# Reading the interface between a minibinder and a PadR family regulator

The target, a PadR family transcriptional regulator from Desulfomonile tiedjei: MVDFDQCSCAGINLDKLIQPMILIFLAEQELHGYGLVQKIMNSPMLKGTKPDPTGVYRFLKSMEGKNLIISSWEFVDSGPPKKTYRITGEGMACMEKWITTLKIYVRSIDDLLNAADKILEASGVENSRYASETPADPSIKSANPIP

The starting binder, a 94-residue minibinder: SDDEIAEEVAEFSDVLKMEIDFEEGGGLSDDVLRKFNDELSRIFRKFGVDNEEKLSLHKSRFRSARENSKDKEEFIRKLDIILSELFRFLRAAQ

Structure prediction before any mutation:
């Protein structure tokens, strides 16, 4: 059948959470780029997944281009230049919109799980060895292994 | 521009330090060396710097800093020096 190691069902991708995480963390305090990315990568919200740090920096650049965040440079004698990031008023408004979007995601995922559960329940009844084409009373069944 | 160079070097520094911080077992890996070399080459190309001697010099300094550092803190201090000099070199090469 399918090699599940090659299937997206074998992995978790939470990259859609990165933008609202950036907004939430910067709403709490101003952060250097390193500190912000480290906070994202260590967050329990990502359930142990570790996003590519370069990808997080792409989000930061895009969000700064949209004025959701702003940055300032710190130049030092004995190190590379550093950026400090701040959330803007537009970023706060964007975070409020993210609350609505995230609630929709949660409901959509819940609906998807319920639909899948209904299919599995129906398949269990339909897969009974003793069920015929005529309607049969649902009966207690032993657990079926999933392939 | 100086802002573009600063952006690239700052991002390079932060991403590299994340890779060092998340090394399993607390050791320093050859993957960090490879990522430094690849990203350094990309940065030289982005800013039109065709200077194989300087490219090789920075690669060699990174490798040496990794090999000669007693712990992560010492390695990061040496890395900061290397990245600071890279920033100044790229600005001067424009």
């Amino acid at each position: 059948m399918v090699d599940f190691d090659q299937c997206s069902c074998a992995g978790i991708n939470l990259d859609k959470l990165i933008q609202p995480m950036i907004l939430i963390f910067l709403a709490e305090q101003e952060l250097h780029g390193y500190g912000l990315v480290q906070k994202i990568m260590n967050s329990p919200m990502l359930k142990g997944t570790k996003p590519d740090p370069t990808g997080v920096y792409r989000f930061l650049k895009s969000m700064e281009g949209k004025n959701l965040i702003i940055s300032s440079w710190e130049f030092v004698d004995s190190g590379p230049p550093k950026k400090t990031y701040r959330i803007t008023g537009e970023g706060m408004a964007c975070m409020e919109k993210w609350i609505t979007t995230l609630k929709i995601y949660v409901r959509s995922i819940d609906d998807l799980l319920n639909a899948a559960d209904k299919i599995l329940e129906a398949s269990g009844v339909e897969n009974s060895r003793y069920a015929s084409e005529t309607p049969a009373d649902p009966s207690i069944k032993s657990a079926n292994p999933i392939p | 521009s100086d802002d573009e160079i600063a952006e690239e070097v700052a991002e390079f520094s932060d991403v590299l330090k994340m890779e060092i911080d998340f090394e399993e077992g607390g050791g320093l890996s050859d993957d960090v060396l490879r990522k430094f070399n690849d990203e350094l080459s990309r940065i030289f190309r982005k800013f039109g710097v065709d200077n194989e001697e300087k490219l090789s010099l920075h690669k060699s300094r990174f490798r040496s800093a990794r090999e000669n550092s007693k712990d992560k803190e010492e390695f990061i201090r040496k890395l900061d020096i290397i990245l600071s000099e890279l920033f100044r070199f790229l600005r001067a090469a424009q």

The target offers a helical surface bearing Tyr34, Val37, Gln38, Met41, Pro53, Tyr57 and Lys61, beside strands and a loop bearing Trp73, Phe75, Gly79, Pro80, Pro81 and Lys83. Binder helix 1 runs across both regions, while helix 4 meets the loop.

All structures and outcomes here are computed, and none has been tested experimentally. Each trial alters the parent sequence, the best design so far.

## K17F, D21N and F22L

Problem: Binder Lys17 lies against target Tyr34, Asp21 grazes target Tyr34 and Gln38, and Phe22 rests on target Met41. Would these replacements improve the predicted interface?

Solution: No, a setback. Phe17 and Leu22 keep the same partners, and Asn21 hydrogen-bonds to Tyr34, but binder Asp80 leaves target Pro80. The contacts offer no clear explanation.

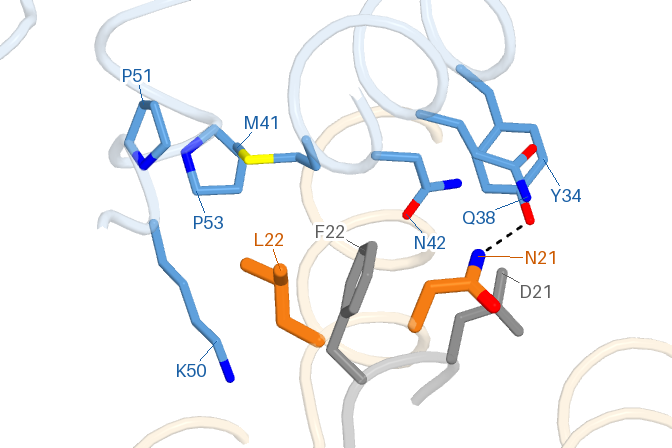
F22L and D21N near target Tyr34 and Met41, with old side chains gray, new ones orange and target residues blue. Throughout, dashed lines are the polar contacts of just the one model drawn; the discussion ignores those that don't recur across predictions.

## E7D and F87I

Problem: Binder Glu7 touches target Lys61 and Trp73 and pairs with target Lys83; binder Phe87 covers target Phe75 and Pro81. Do these replacements disrupt the modelled association?

Solution: Yes. Asp7 keeps the salt bridge but misses Lys61, while Ile87 trades both partners for target Pro80. The smaller side chains probably lack reach.

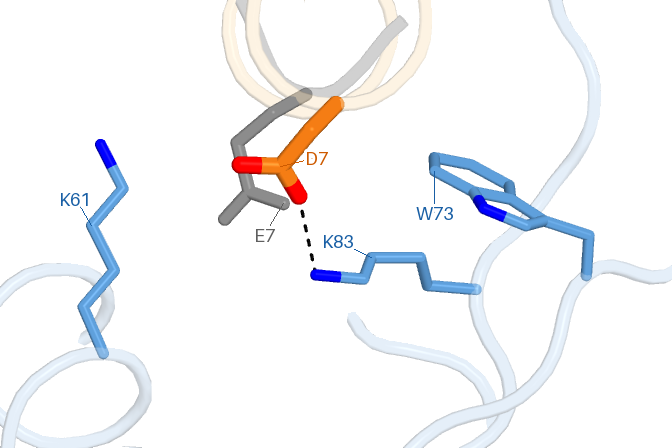
E7D beside target Lys61, Trp73 and Lys83.

## S13F, V15F and S84K

Problem: Binder Ser13, Val15 and Ser84 touch target Pro80, Tyr57 and Gly79, respectively. What verdict would you give these replacements?

Solution: Unfavourable; predicted binding goes down. Lys84 reaches Gly79 and Pro80, but neither phenylalanine finds a firm partner, and binder Asp14 loses its hydrogen bond to the target backbone. The added bulk may displace helix 1.

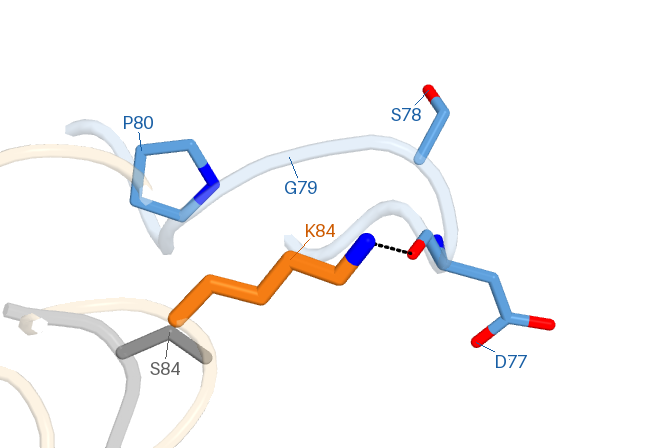
S84K beside target Gly79 and Pro80.

## M18L, E19R and D21T

Problem: Binder Met18 sits among target Tyr34, Val37, Gln38 and Pro53. Binder Glu19 has no steady partner, and Asp21 makes only glancing contact. Would you expect a stronger or weaker binder?

Solution: Stronger, by prediction. Leu18 keeps methionine's partners and adds target Met41, Arg19 forms a salt bridge with target Asp52, and Thr21 hydrogen-bonds to Tyr34. Fuller packing and complementary charge may both contribute. This variant becomes the parent sequence.

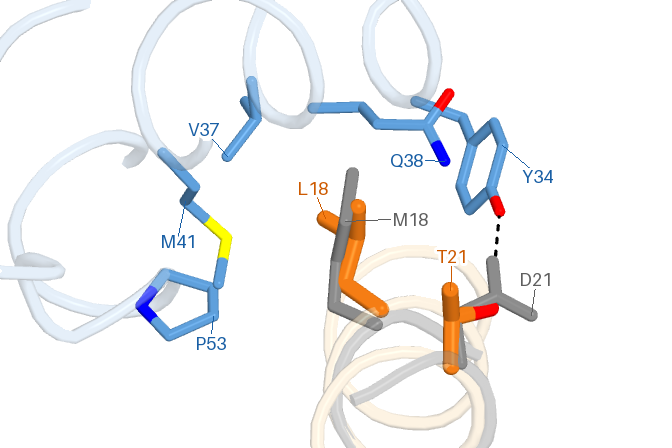
M18L and D21T near target Tyr34, Val37 and Met41.

## E8D and R19N

Problem: Binder Glu8 has no lasting target contact, while Arg19 pairs with target Asp52. How would you characterise the impact on the bound state?

Solution: The modelled bound state is destabilised. Neither new residue engages the target. Since position 8 makes no steady contact either way, the missing salt bridge is the likelier cause.

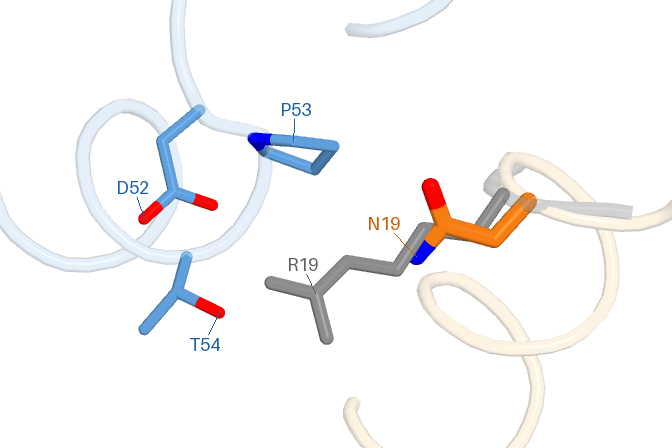
R19N near target Asp52.

## D3E and D50N

Problem: Binder Asp3 brushes target Trp73, and binder Asp50, in a loop, has no steady partner. Would this variant improve on the parent sequence?

Solution: No, the prediction is a lateral change, and the parent sequence stays. Glu3 still only brushes Trp73 and Asn50 remains uninvolved, suggesting that both positions are peripheral.

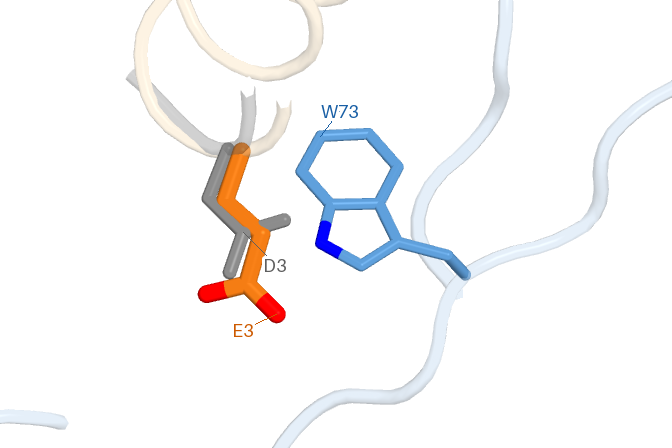
D3E beside target Trp73.

## A6K, E11A and R88G

Problem: Binder Ala6 nestles against target Trp73 and Pro81. Binder Glu11 touches target Tyr57 and pairs with Lys61, while binder Arg88 hydrogen-bonds to the backbone of target Asp77. Do these replacements disrupt association?

Solution: Yes, severely: the prediction yields no reliable bound arrangement. Lysine may crowd alanine's small space, Ala11 cannot form a salt bridge, and glycine tends to weaken helices. Their effects cannot be separated.

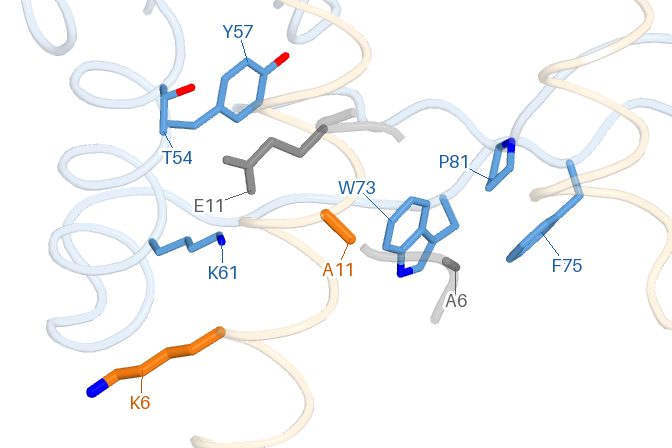
A6K and E11A laid onto the earlier design's pose, near target Tyr57, Lys61 and Trp73.

## D14L and T21W

Problem: Binder Asp14 sits against target Tyr34 and Tyr57, hydrogen-bonding to the former's backbone and the latter's side chain. Binder Thr21 also hydrogen-bonds to Tyr34. What is your verdict?

Solution: Strongly unfavourable; the model no longer places the binder with confidence. Leucine cannot supply those hydrogen bonds, and tryptophan may be too large for threonine's place.

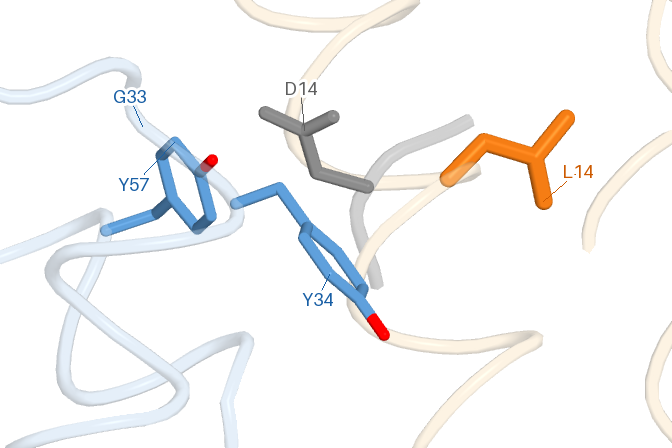
D14L laid onto the earlier design's pose, near target Gly33, Tyr34 and Tyr57.

## E11F, R19S and T21H

Problem: Binder Glu11 and Arg19 pair with target Lys61 and Asp52, and binder Thr21 bonds to target Tyr34. Is this variant a stronger or weaker binder?

Solution: Weaker, in the prediction. Phe11 still touches target Tyr57 and His21 hydrogen-bonds to target Gln38, but both salt bridges vanish, which plausibly explains the decline.

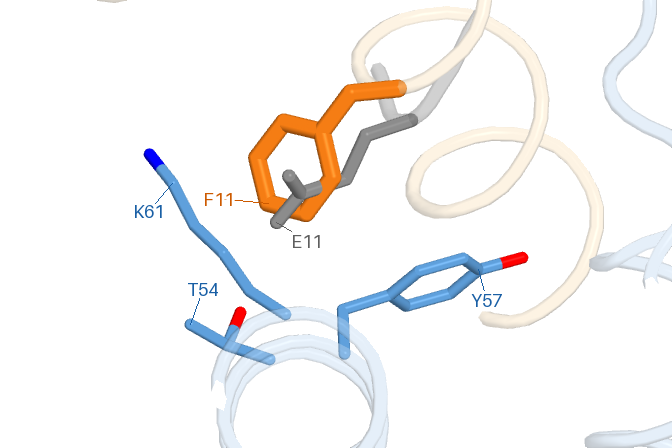
E11F near target Tyr57 and Lys61.

## E11F and F87L

Problem: Binder Glu11 engages target Tyr57 and Lys61, and binder Phe87 covers target Phe75 and Pro81. How does the bound state respond?

Solution: It is predicted to be greatly destabilised. Phe11 keeps Tyr57 without the salt bridge, Leu87 scarcely reaches Pro81, and binder Asp14 loses its backbone hydrogen bond. Loosening the helical and loop contacts together may account for the size of the drop.

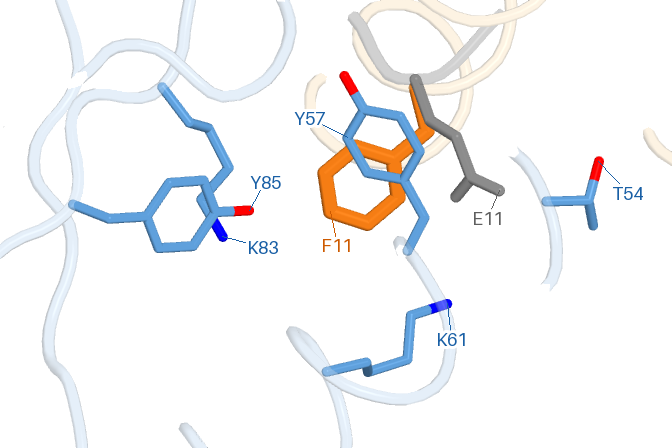
E11F with target Tyr57, Lys61 and Lys83.

## F22D and D80G

Problem: Binder Phe22 rests on target Met41 and Lys50, and binder Asp80 on target Pro80. Would these replacements be an improvement?

Solution: No, a predicted setback. Asp22 gains a salt bridge with Lys50 but abandons Met41, while Gly80 only skims the target loop. An exposed charge pair may not repay the lost packing, and glycine may also loosen helix 4.

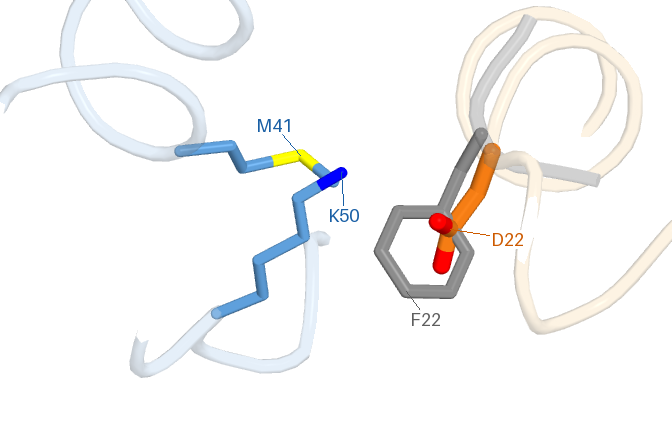
F22D beside target Met41 and Lys50.

## D14N and F22Y

Problem: Binder Asp14 hydrogen-bonds to target Tyr57 and the Tyr34 backbone; binder Phe22 touches target Met41 and Lys50. Is association disrupted?

Solution: No, predicted association is essentially unaffected, and the parent sequence stays. Asn14 keeps the Tyr57 bond, but both it and binder Thr21 lack their bonds to Tyr34. Tyr22 retains Met41 and hydrogen-bonds to target Gln38 and Asn42, so gains may offset losses.

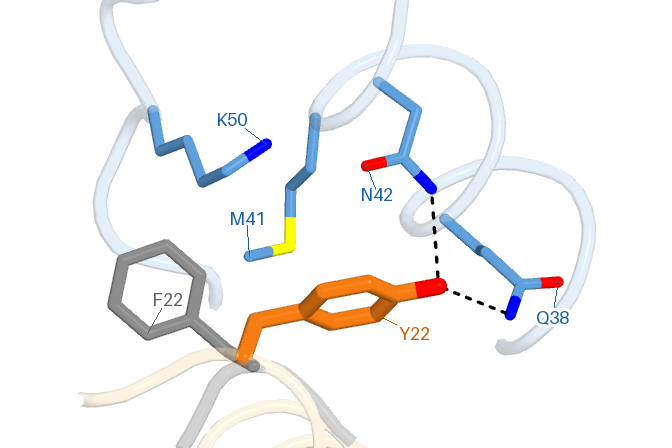
F22Y among target Gln38, Met41 and Asn42.

## S13M, K17F and L18Y

Problem: Binder Ser13 touches target Pro80, Lys17 lies on target Tyr34, and Leu18 fills the patch around target Val37. What verdict do these replacements earn?

Solution: Very unfavourable; no dependable complex is predicted. Tyrosine may overfill leucine's space, and methionine may crowd the loop, though no replacement can be singled out.

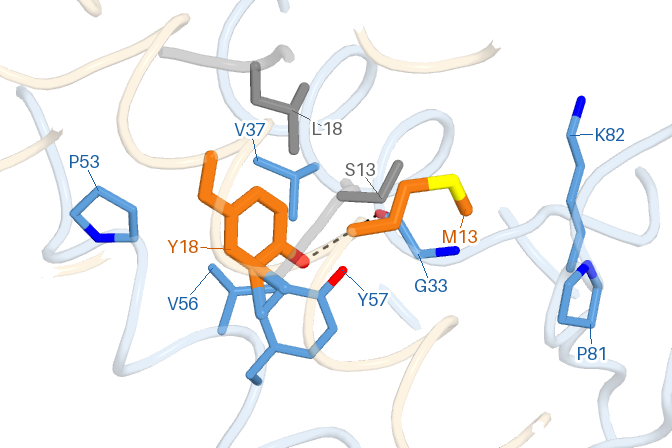
L18Y and S13M with target Val37, Pro53, Tyr57 and Pro81.

## K17Y and L18I

Problem: Binder Lys17 touches target Tyr34, and Leu18 contacts target Tyr34, Val37, Gln38, Met41 and Pro53. Stronger or weaker?

Solution: Neither; predicted binding is comparable, and the parent sequence stays. Both new residues keep their predecessors' partners. Isoleucine matches leucine in size, which probably preserves the fit.

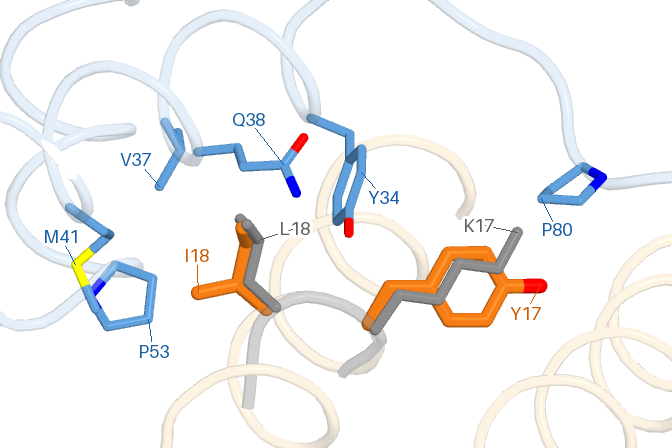
L18I and K17Y near target Tyr34, Val37 and Met41.

## D3E and A10S

Problem: Binder Asp3 grazes target Trp73, and binder Ala10 sits against target Trp73 and Pro81. What happens to the bound state?

Solution: The modelled bound state is stabilised. Ser10 stays against Trp73 while its hydroxyl bonds to the Pro81 backbone. Glu3 still makes only glancing contact and belonged to a neutral variant earlier, so serine is the likelier contributor. Both replacements enter the parent sequence.

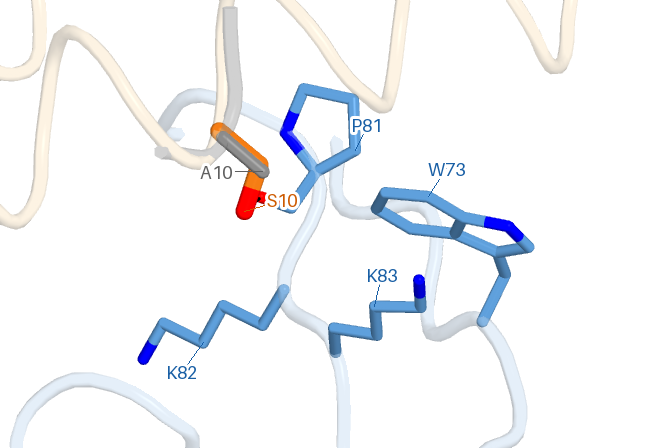
A10S beside target Trp73 and Pro81.

## K17F and I81L

Problem: Binder Lys17 lies along target Tyr34, while binder Ile81 has no steady target contact. Would this variant improve the predicted interface?

Solution: No, a setback. Phe17 keeps Tyr34, but binder Ala6 and Phe87 both lose target Phe75. A shift in helix packing is possible; the contacts do not reveal which replacement is responsible.

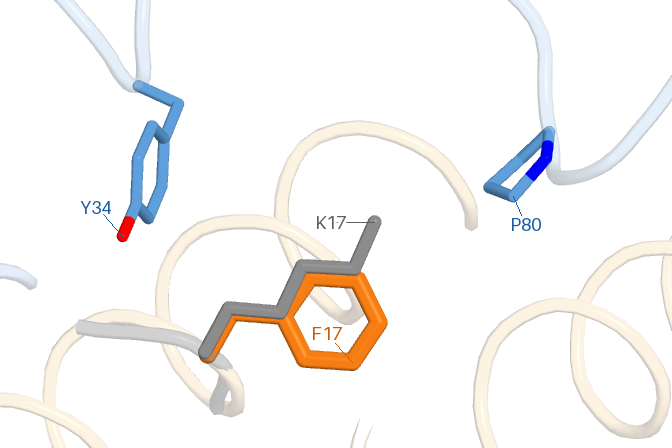
K17F near target Tyr34 and Pro80.

## What this target wants

The best design carries D3E, A10S, M18L, E19R and D21T. Its interface is confidently modelled, and it is predicted to bind far better than the start.

Its sequence: SDEEIAEEVSEFSDVLKLRITFEEGGGLSDDVLRKFNDELSRIFRKFGVDNEEKLSLHKSRFRSARENSKDKEEFIRKLDIILSELFRFLRAAQ

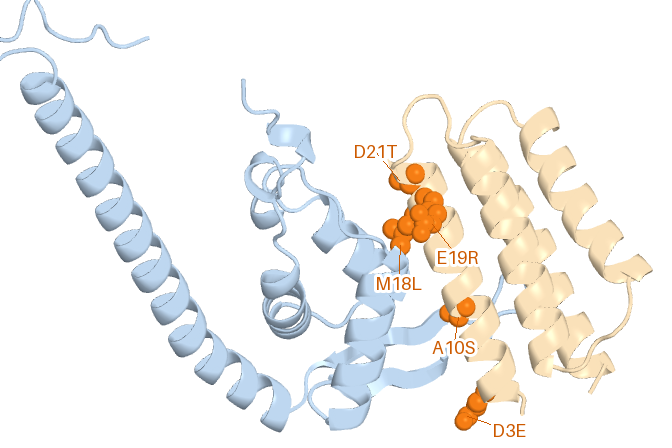
The final complex, with the target pale blue, the binder pale orange and side chains that differ from the start as orange spheres.

Most evidence comes from combined replacements, so individual preferences are inferences. On the target's helices, the predictions favour leucine or isoleucine at binder position 18 and an aromatic ring at 22, both reaching target Met41. They favour aspartate, or possibly asparagine, at 14 for bonding to target Tyr57, and a compact polar residue at 21. Binder Glu7, Glu11 and Arg19 complement target Lys83, Lys61 and Asp52.

At the strands and loop, the predictions favour small binder residues at 6, 10 and 13, notably serine at 10, with Phe87 covering target Phe75 and Pro81. They disfavour adding bulk at 6, 13, 15 or 18, removing the salt bridges, making 14 hydrophobic, shrinking 87, and introducing glycine into helix 4. Phenylalanine at 17 appears only in variants predicted to be weaker, although tyrosine seems tolerated there.